Client: What chemical problem does this site on the YdhG-like domain-containing protein from Bacteroidota pose?

Consultant: It mixes greasy and aromatic side chains with charged groups and exposed backbone. A binder must cover the nonpolar surface without stranding polar atoms away from water. All structures and binding effects here are computed predictions, not experimental findings.

Client: The target sequence is: MNIPETIETFLSRYDAQVSSNAHLLRELVLQNLPQVQEQLDVSAKMIGYCYGQKYSELICMLIPSQKGLKLGFYKGVDLPDPHHLLKGNGKISRYVEIKTVEDIEKAALQTMLAEALKTYHNRNIQS

The starting design, a 75-residue minibinder, is: MTIEELRKAKDKLIKTESVEDAKEFVKLYKEFFKDREPKGIGLGAAFFLFDNEPEADDIDKEKAKEIAKVFKKYL

A model of the two together, with the target as the first chain:
């Protein structure tokens, strides 16, 4: 039987606290990105949230590890970040570290998701 | 530089898993994609890892093995 791996099974591989926070973060992302597609990439160990199949159509990525959880943002360098949530040294992308439930419940994170969606709509890619 | 040059660097890294080959691969990877969009979400996810991963000078033996593993299915 060739059943694709589920997000539930993928997240179950991680420490209980990381997995629990990942499920909460996933719910936040789905609530804030209407009709977004979830694309599990087991090889890259992440869940992509996208409106198309191109890298430029990726909004964010949920990235668990055994030590923690990150929410990555495509073109995070261009996002407003008045609360200094974004980390990373990349030319294009940034990420937010998620260590606690409170990190997920911050209004600043919901605002950042809204800004990421707005930035996506403002690119020269028509949707 | 060409996609073939990048693939050769990837293949060498996969075979050796050495720090030196990982540094060369990361250098060429960043140069190749500085003005190109990765094809598809999977290669884009791999690019995201490198866009935020340590600079080439920060690559140790364990990181070199991880990079080789991630890119085994890409490029």
């Amino acid at each position: 039987m060739n059943i694709p791996e589920t997000i539930e099974t993928f997240l179950s591989r991680y420490d209980a606290q990381v997995s629990s926070n990942a499920h909460l973060l996933r719910e936040l992302v789905l609530q804030n990105l209407p009709q977004v597609q979830e694309q599990l990439d087991v090889s890259a160990k992440m869940i992509g949230y996208c409106y198309g199949q191109k890298y430029s159509e990726l909004i964010c990525m949920l990235i668990p590890s055994q030590k923690g959880l990150k929410l990555g943002f495509y073109k995070g360098v261009d996002l407003p970040d008045p609360h200094h949530l974004l980390k990373g040294n990349g030319k294009i992308s940034r990420y937010v570290e998620i260590k606690t439930v409170e990190d997920i419940e911050k209004a600043a994170l919901q605002t950042m998701l809204a800004e990421a969606l707005k930035t996506y709509h403002n690119r020269n890619i028509q949707s | 530089m060409t996609i073939e040059e990048l693939r050769k660097a990837k293949d060498k890294l996969i075979k050796t898993e050495s720090v030196e080959d990982a540094k060369e691969f990361v250098k060429l990877y960043k140069e190749f994609f500085k003005d190109r969009e990765p094809k598809g979400i999977g290669l884009g996810a791999a690019f995201f890892l490198f866009d935020n991963e340590p600079e080439a000078d920060d690559i140790d033996k364990e990181k070199a093995k991880e990079i080789a593993k991630v890119f085994k299915k890409y490029l």

How do they meet?

Consultant: Mostly through the binder's third helix. Its F48 lies against target M61 and I63, L49 against target A44 and M46, and D51 hydrogen-bonds to the backbone of target K91, I92 and S93. From the fourth helix, binder Y74 hydrogen-bonds to target D41. Every edit is to the binder, and each trial builds on the incumbent, the best design so far.

Client: Trial 1 makes F48→Y and N52→F. How does it fare?

Consultant: It ranks lower, so the start remains the incumbent. No reliable binding pose emerges. Tyrosine may bring a hydroxyl into the greasy patch at target M61 and I63, while phenylalanine cannot keep N52's hydrogen bond to target S93. Either could be responsible.

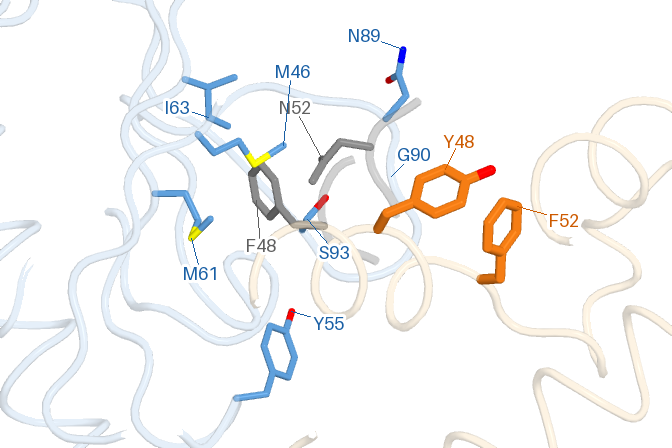
F48→Y and N52→F near target M61, I63 and S93, with old side chains gray, new ones orange and target residues blue. Here and below, any dashes link polar atoms that lie close in one sampled model; some don't hold up in repeat predictions, and the text doesn't count them.

Client: What about L49→K with Y74→R?

Consultant: The pair outperforms the start in silico and becomes the incumbent. K49 keeps leucine's packing on target A44 and M46 and adds a hydrogen bond to the A44 backbone, as suits a greasy stem with a polar tip. R74 turns the hydrogen bond with target D41 into a salt bridge and also bonds to target S43. Both plausibly contribute.

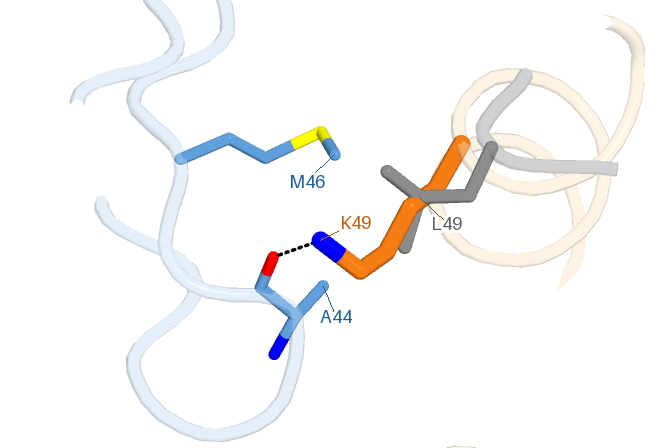
L49→K beside target A44 and M46.

Client: Trial 3 combines K49→F, D51→L and R74→K.

Consultant: It is expected to be a much weaker binder and is dropped. With no trustworthy pose, I can only infer why: phenylalanine and leucine cannot supply the side-chain hydrogen bonds that K49 makes to target A44 and D51 makes to target K91 through S93.

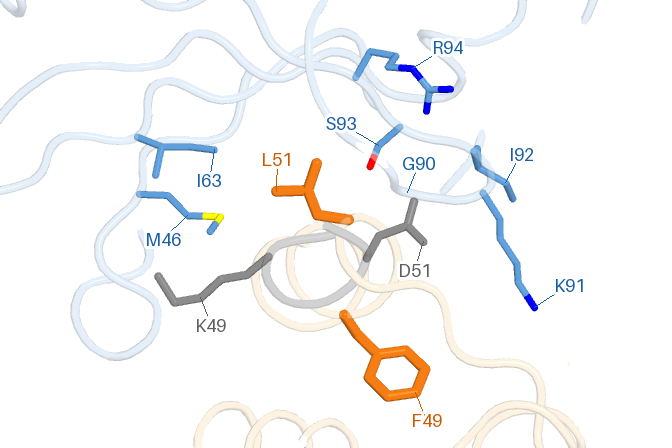
D51→L and K49→F with target M46, I63 and G90 through R94.

Client: And I41→T, F48→W and K49→Q?

Consultant: They rank far lower, and the incumbent stays. Again the placement is uncertain. Threonine offers less greasy surface than I41 laid against target Q53 and K54, tryptophan may crowd F48's space beside target M61, and glutamine removes a charge near target A44.

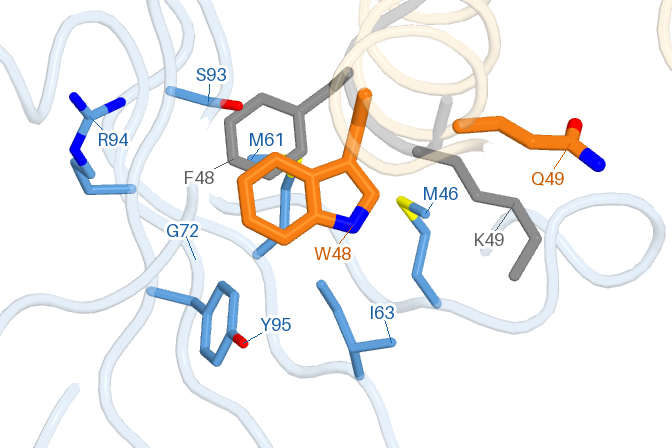
F48→W and K49→Q near target M46, M61, I63 and S93.

Client: Trial 5 brings K30→Q, D51→E and P54→V.

Consultant: This design ranks far higher, and all three edits carry forward. Q30, in the second helix, gains contact with target K91, where lysine may have been repelled. E51 keeps aspartate's hydrogen bonds to target K91 through S93 with a longer reach. V54 makes no lasting contact, though replacing proline could steady the third helix. The credit cannot be divided.

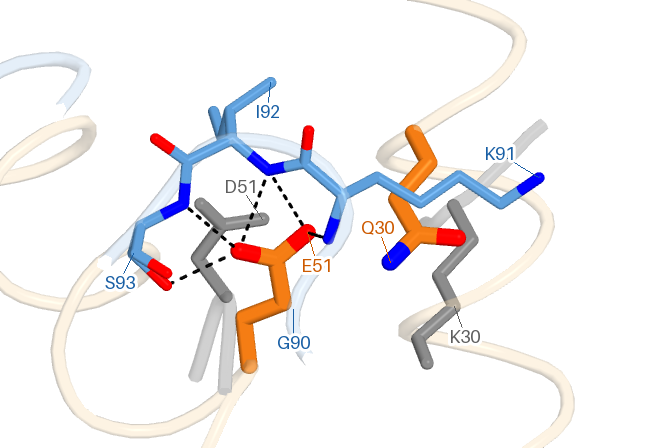
D51→E and K30→Q beside target G90 through S93.

Client: What happens with F48→L, K49→D and E51→D?

Consultant: The trio underperforms badly in silico, leaving the incumbent in place. L48 keeps target M61 but loses Y55 and L58. D49 gives up target A44 and M46 for a salt bridge to target K70, while D51 retains the loop hydrogen bonds. A new salt bridge evidently does not guarantee a gain.

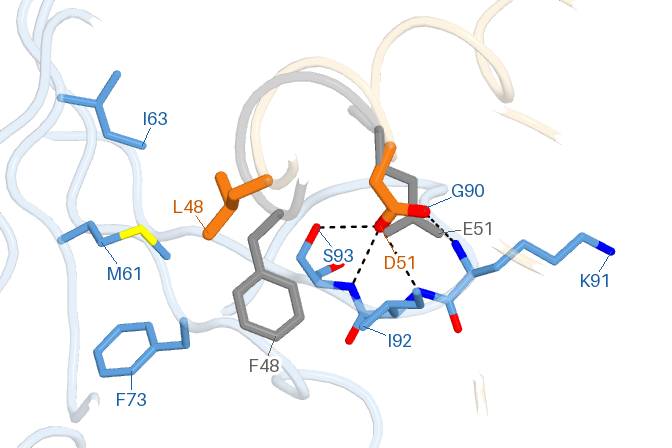
F48→L and E51→D with target M61, I63, F73 and G90 through S93.

Client: Trial 7 pairs F47→V with I59→V.

Consultant: Expect a much weaker binder, so neither is kept. F47 rested on target I92, and valine loses that contact. Binder position 59, in a loop, has no steady contact either way. Valine's poorer fit in a helix could also matter.

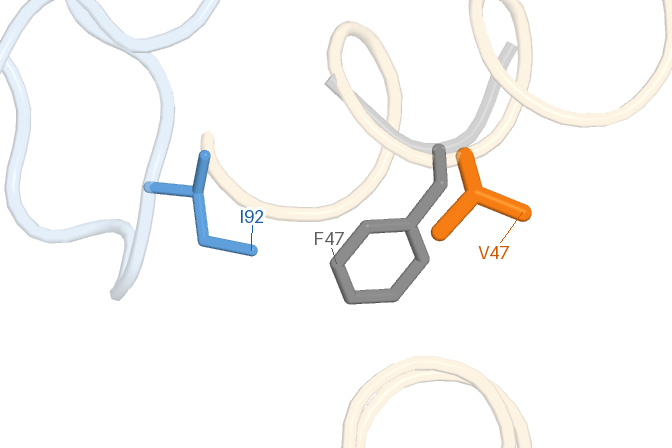
F47→V beside target I92.

Client: How about L13→Y and A45→G?

Consultant: They rank about level with the incumbent, which stays. Position 13, in the first helix, does not engage the target. A45 packed against target M61, whereas glycine only grazes it. New hydrogen bonds from the binder to target Y55 and S56 may compensate.

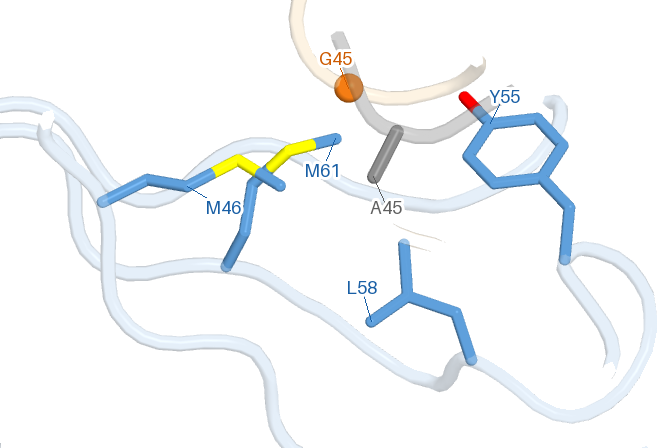
A45→G near target M46, Y55, L58 and M61.

Client: Trial 9 puts A45→G together with F47→V.

Consultant: That ranks far lower and is discarded. Packing on target M61 and I92 fades, despite a new salt bridge from binder E31 to target K91. Both designs containing V47 fare very poorly, which casts suspicion on it without isolating it.

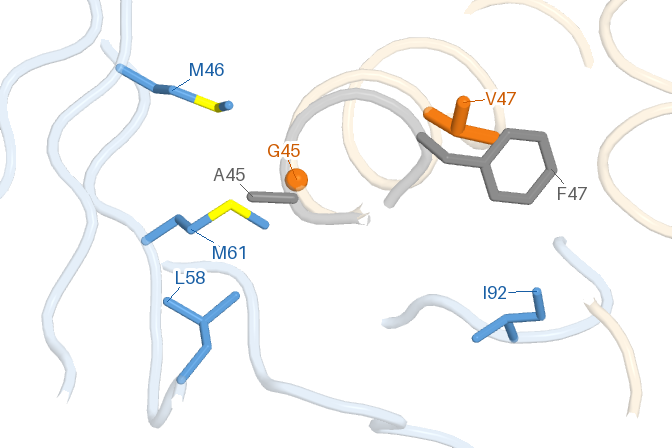
A45→G and F47→V with target M46, L58, M61 and I92.

Client: And A45→G with I59→V?

Consultant: It underperforms in silico, so the incumbent holds. Glycine again merely brushes target M61, and V59 stays clear of the target. Binder I41 and F47 also lose contact with target K54 and I92, respectively.

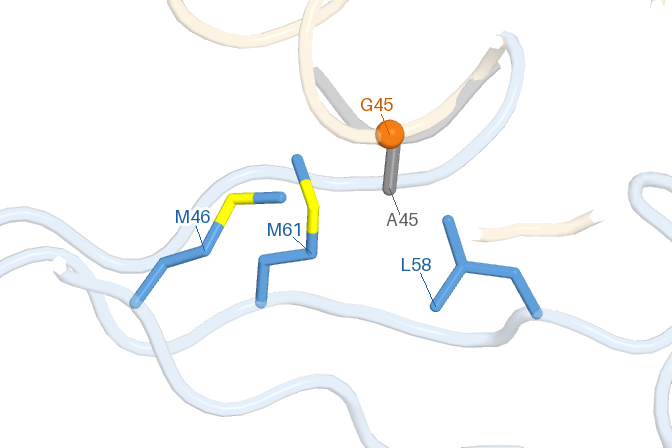
A45→G beside target M46, L58 and M61.

Client: Trial 11 tries Y29→A and A45→G.

Consultant: This is expected to be a weaker binder and is not kept. Position 29 has no steady target contact before or after, so losing its ring might instead loosen the binder's own fold. Glycine again thins the packing on target M61, but it is tolerated alongside L13→Y, so I cannot blame it alone.

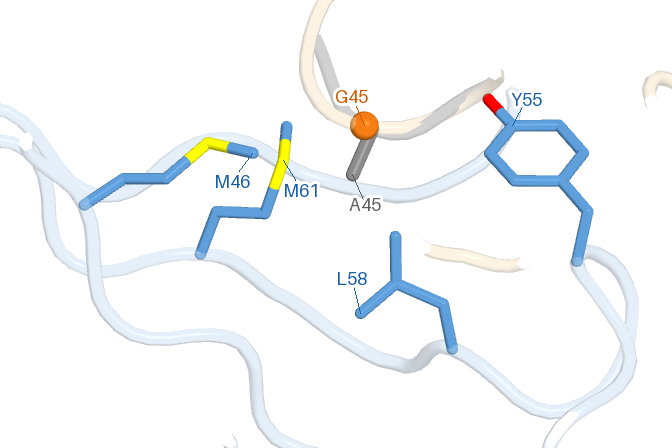
A45→G with target M46, Y55, L58 and M61.

Client: What do E51→I and R74→E do?

Consultant: They rank far lower, and both are rejected. No dependable pose is found. Isoleucine has no carboxylate to accept hydrogen bonds from the target's K91 to S93 backbone, and glutamate would face target D41 with a like charge, so two polar anchors probably fail together.

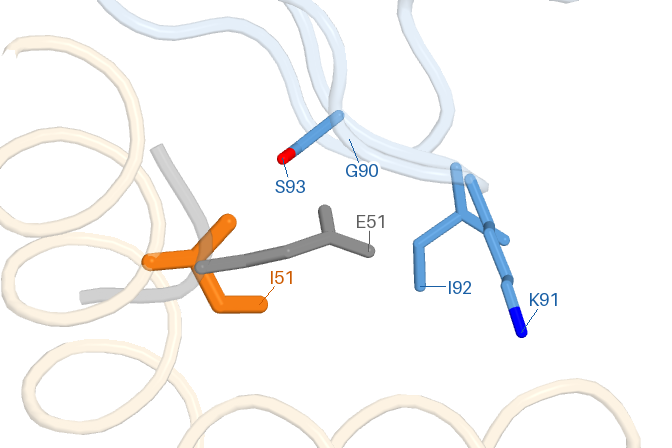
E51→I beside target G90 through S93.

Client: Trial 13 makes F48→M and E51→K.

Consultant: It underperforms by a wide margin in silico, and the incumbent remains. M48 still packs on target Y55 and M61 but loses the backbone bond to target S93. K51 loses all of glutamate's hydrogen bonds and scarcely reaches target K91. Backbone NH groups need an acceptor, which lysine's tip cannot provide.

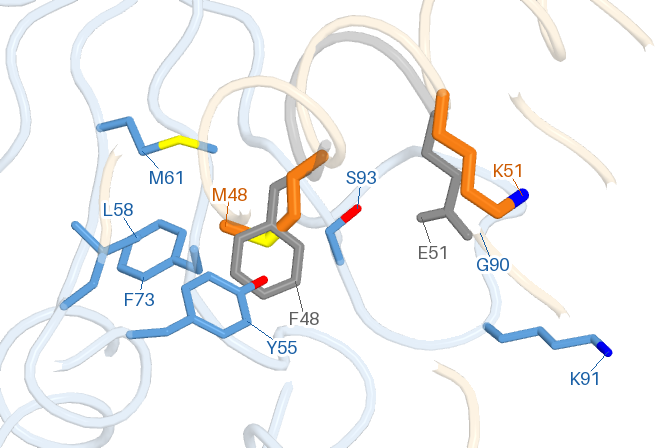
F48→M and E51→K near target Y55, M61, K91 and S93.

Client: What about E37→K and F48→L?

Consultant: The pair is expected to be a stronger binder and becomes the incumbent. K37, in a loop, gives up glutamate's contact with target Y55. L48 loses target L58 and K75 but keeps Y55, M61, Y74, I92 and the backbone bond to S93. The contacts do not explain the gain, but they show that a ring is not essential here. They also suggest that trial 6 suffered from its accompanying edits.

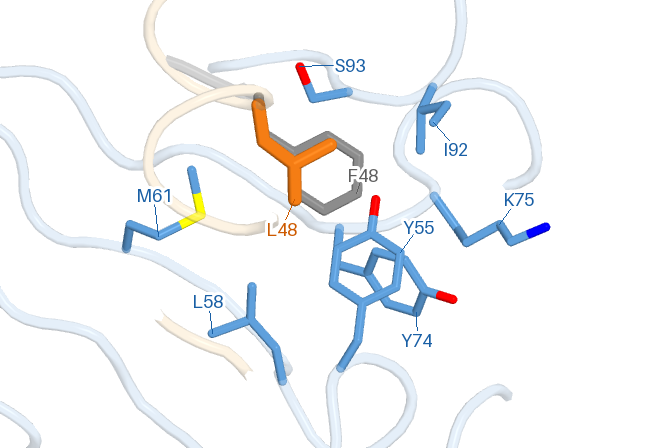
F48→L among target Y55, M61, Y74, I92 and S93.

Client: Trial 15 introduces A46→E and E53→S.

Consultant: It ranks far lower and is set aside, with no convincing pose. A46 lay just within reach of target A44 and M46, and E53 of target I63. A larger acidic residue at 46 might crowd that surface or repel target D41, though the serine may contribute too.

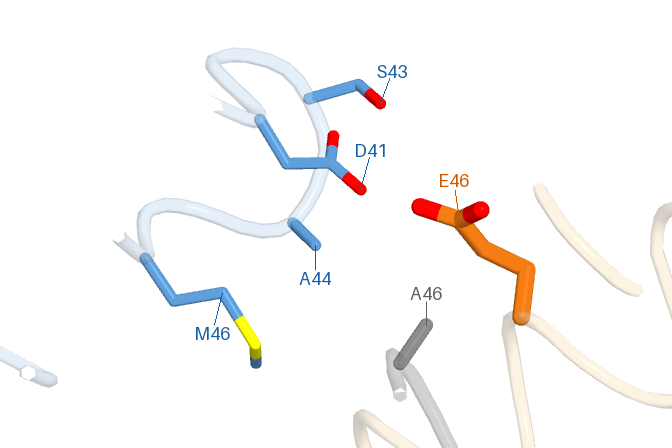
A46→E near target D41, S43, A44 and M46.

Client: And K49→V with E66→A?

Consultant: They underperform in silico, so the incumbent stands. Valine keeps the packing on target M46 and I63 but loses lysine's hydrogen bond to the A44 backbone. Binder L48 also loses its bond to target S93. In the fourth helix, A66 gives up only a faint touch on target A44 and K45.

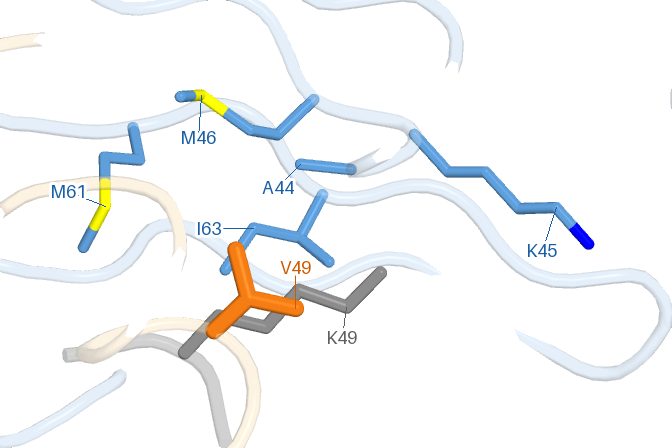
K49→V with target A44, M46 and I63.

Client: Trial 17 uses A45→M and K49→M.

Consultant: A much weaker binder is expected, and neither edit stays. M45 reaches target D41, M46 and G48, while M49 touches A44 without hydrogen-bonding to it. Binder L48 loses target I92 and its bond to S93, suggesting that the added bulk shifts the helix.

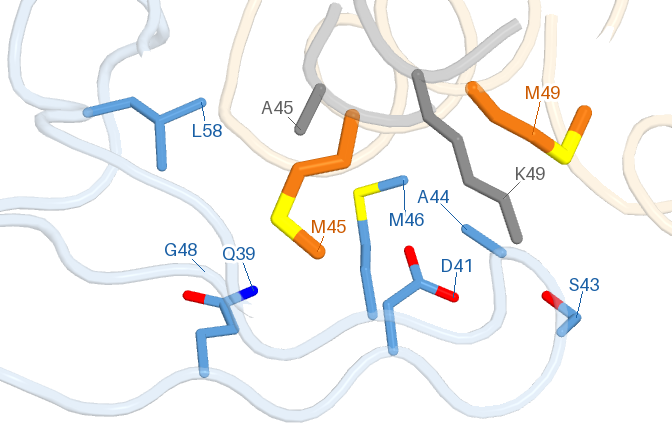
A45→M and K49→M near target D41, A44, M46 and G48.

Client: How do D58→N and E66→R fare?

Consultant: They rank far lower and are not adopted. Neutralizing D58, in a binder loop, removes its salt bridge with target K67. R66 gains a hydrogen bond to the backbone of target S43 but brings positive charge close to target K45. Both edits plausibly worsen the charge match.

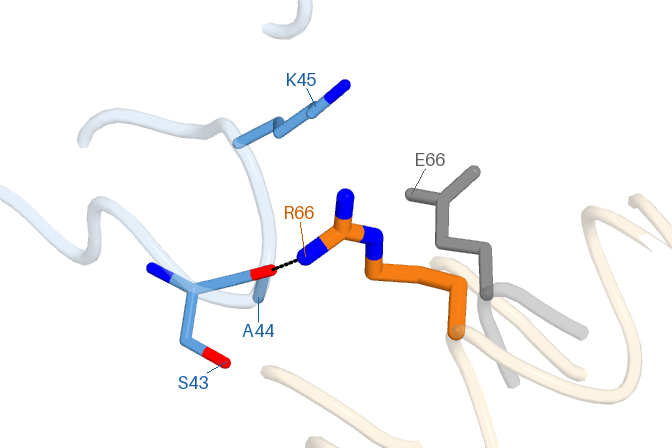
E66→R beside target S43, A44 and K45.

Client: Which design is best overall?

Consultant: The one from trial 14, carrying K30→Q, E37→K, F48→L, L49→K, D51→E, P54→V and Y74→R. It ranks far higher than the start, with a confidently predicted interface.

Its sequence is: MTIEELRKAKDKLIKTESVEDAKEFVKLYQEFFKDRKPKGIGLGAAFLKFENEVEADDIDKEKAKEIAKVFKKRL

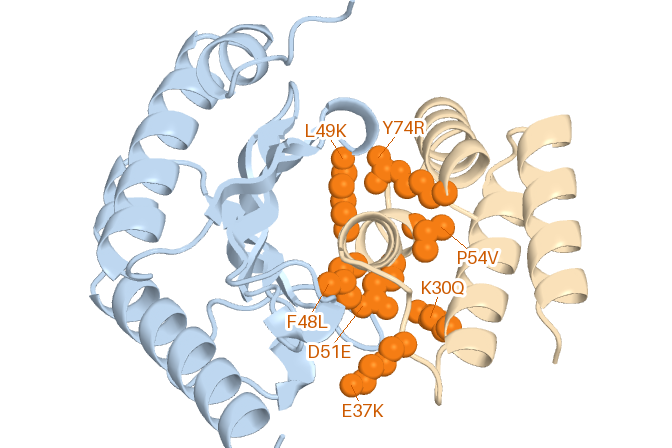
The final complex, with the target pale blue, the binder pale orange and side chains that differ from the start as orange spheres.

Client: So what does this target want from a binder?

Consultant: The predictions favor a nonpolar center with polar anchors around it, though the edits come in groups, so single preferences are inferences. On the binder, that means leucine or phenylalanine at 48 against target Y55 and M61, and isoleucine at 41 by target Q53. Lysine at 49 covers target M46 while bonding to the A44 backbone. A carboxylate at 51 and asparagine at 52 hold the target loop from N89 to S93. Arginine at 74 meets target D41, aspartate at 58 meets target K67, and neutral glutamine at 30 sits by target K91.

The predictions also favor keeping F47 and the small alanines at 45 and 46. They argue against greasy or positive residues at 51, losing the polar tip at 49, enlarging 48, and placing like charges beside target D41 or K45.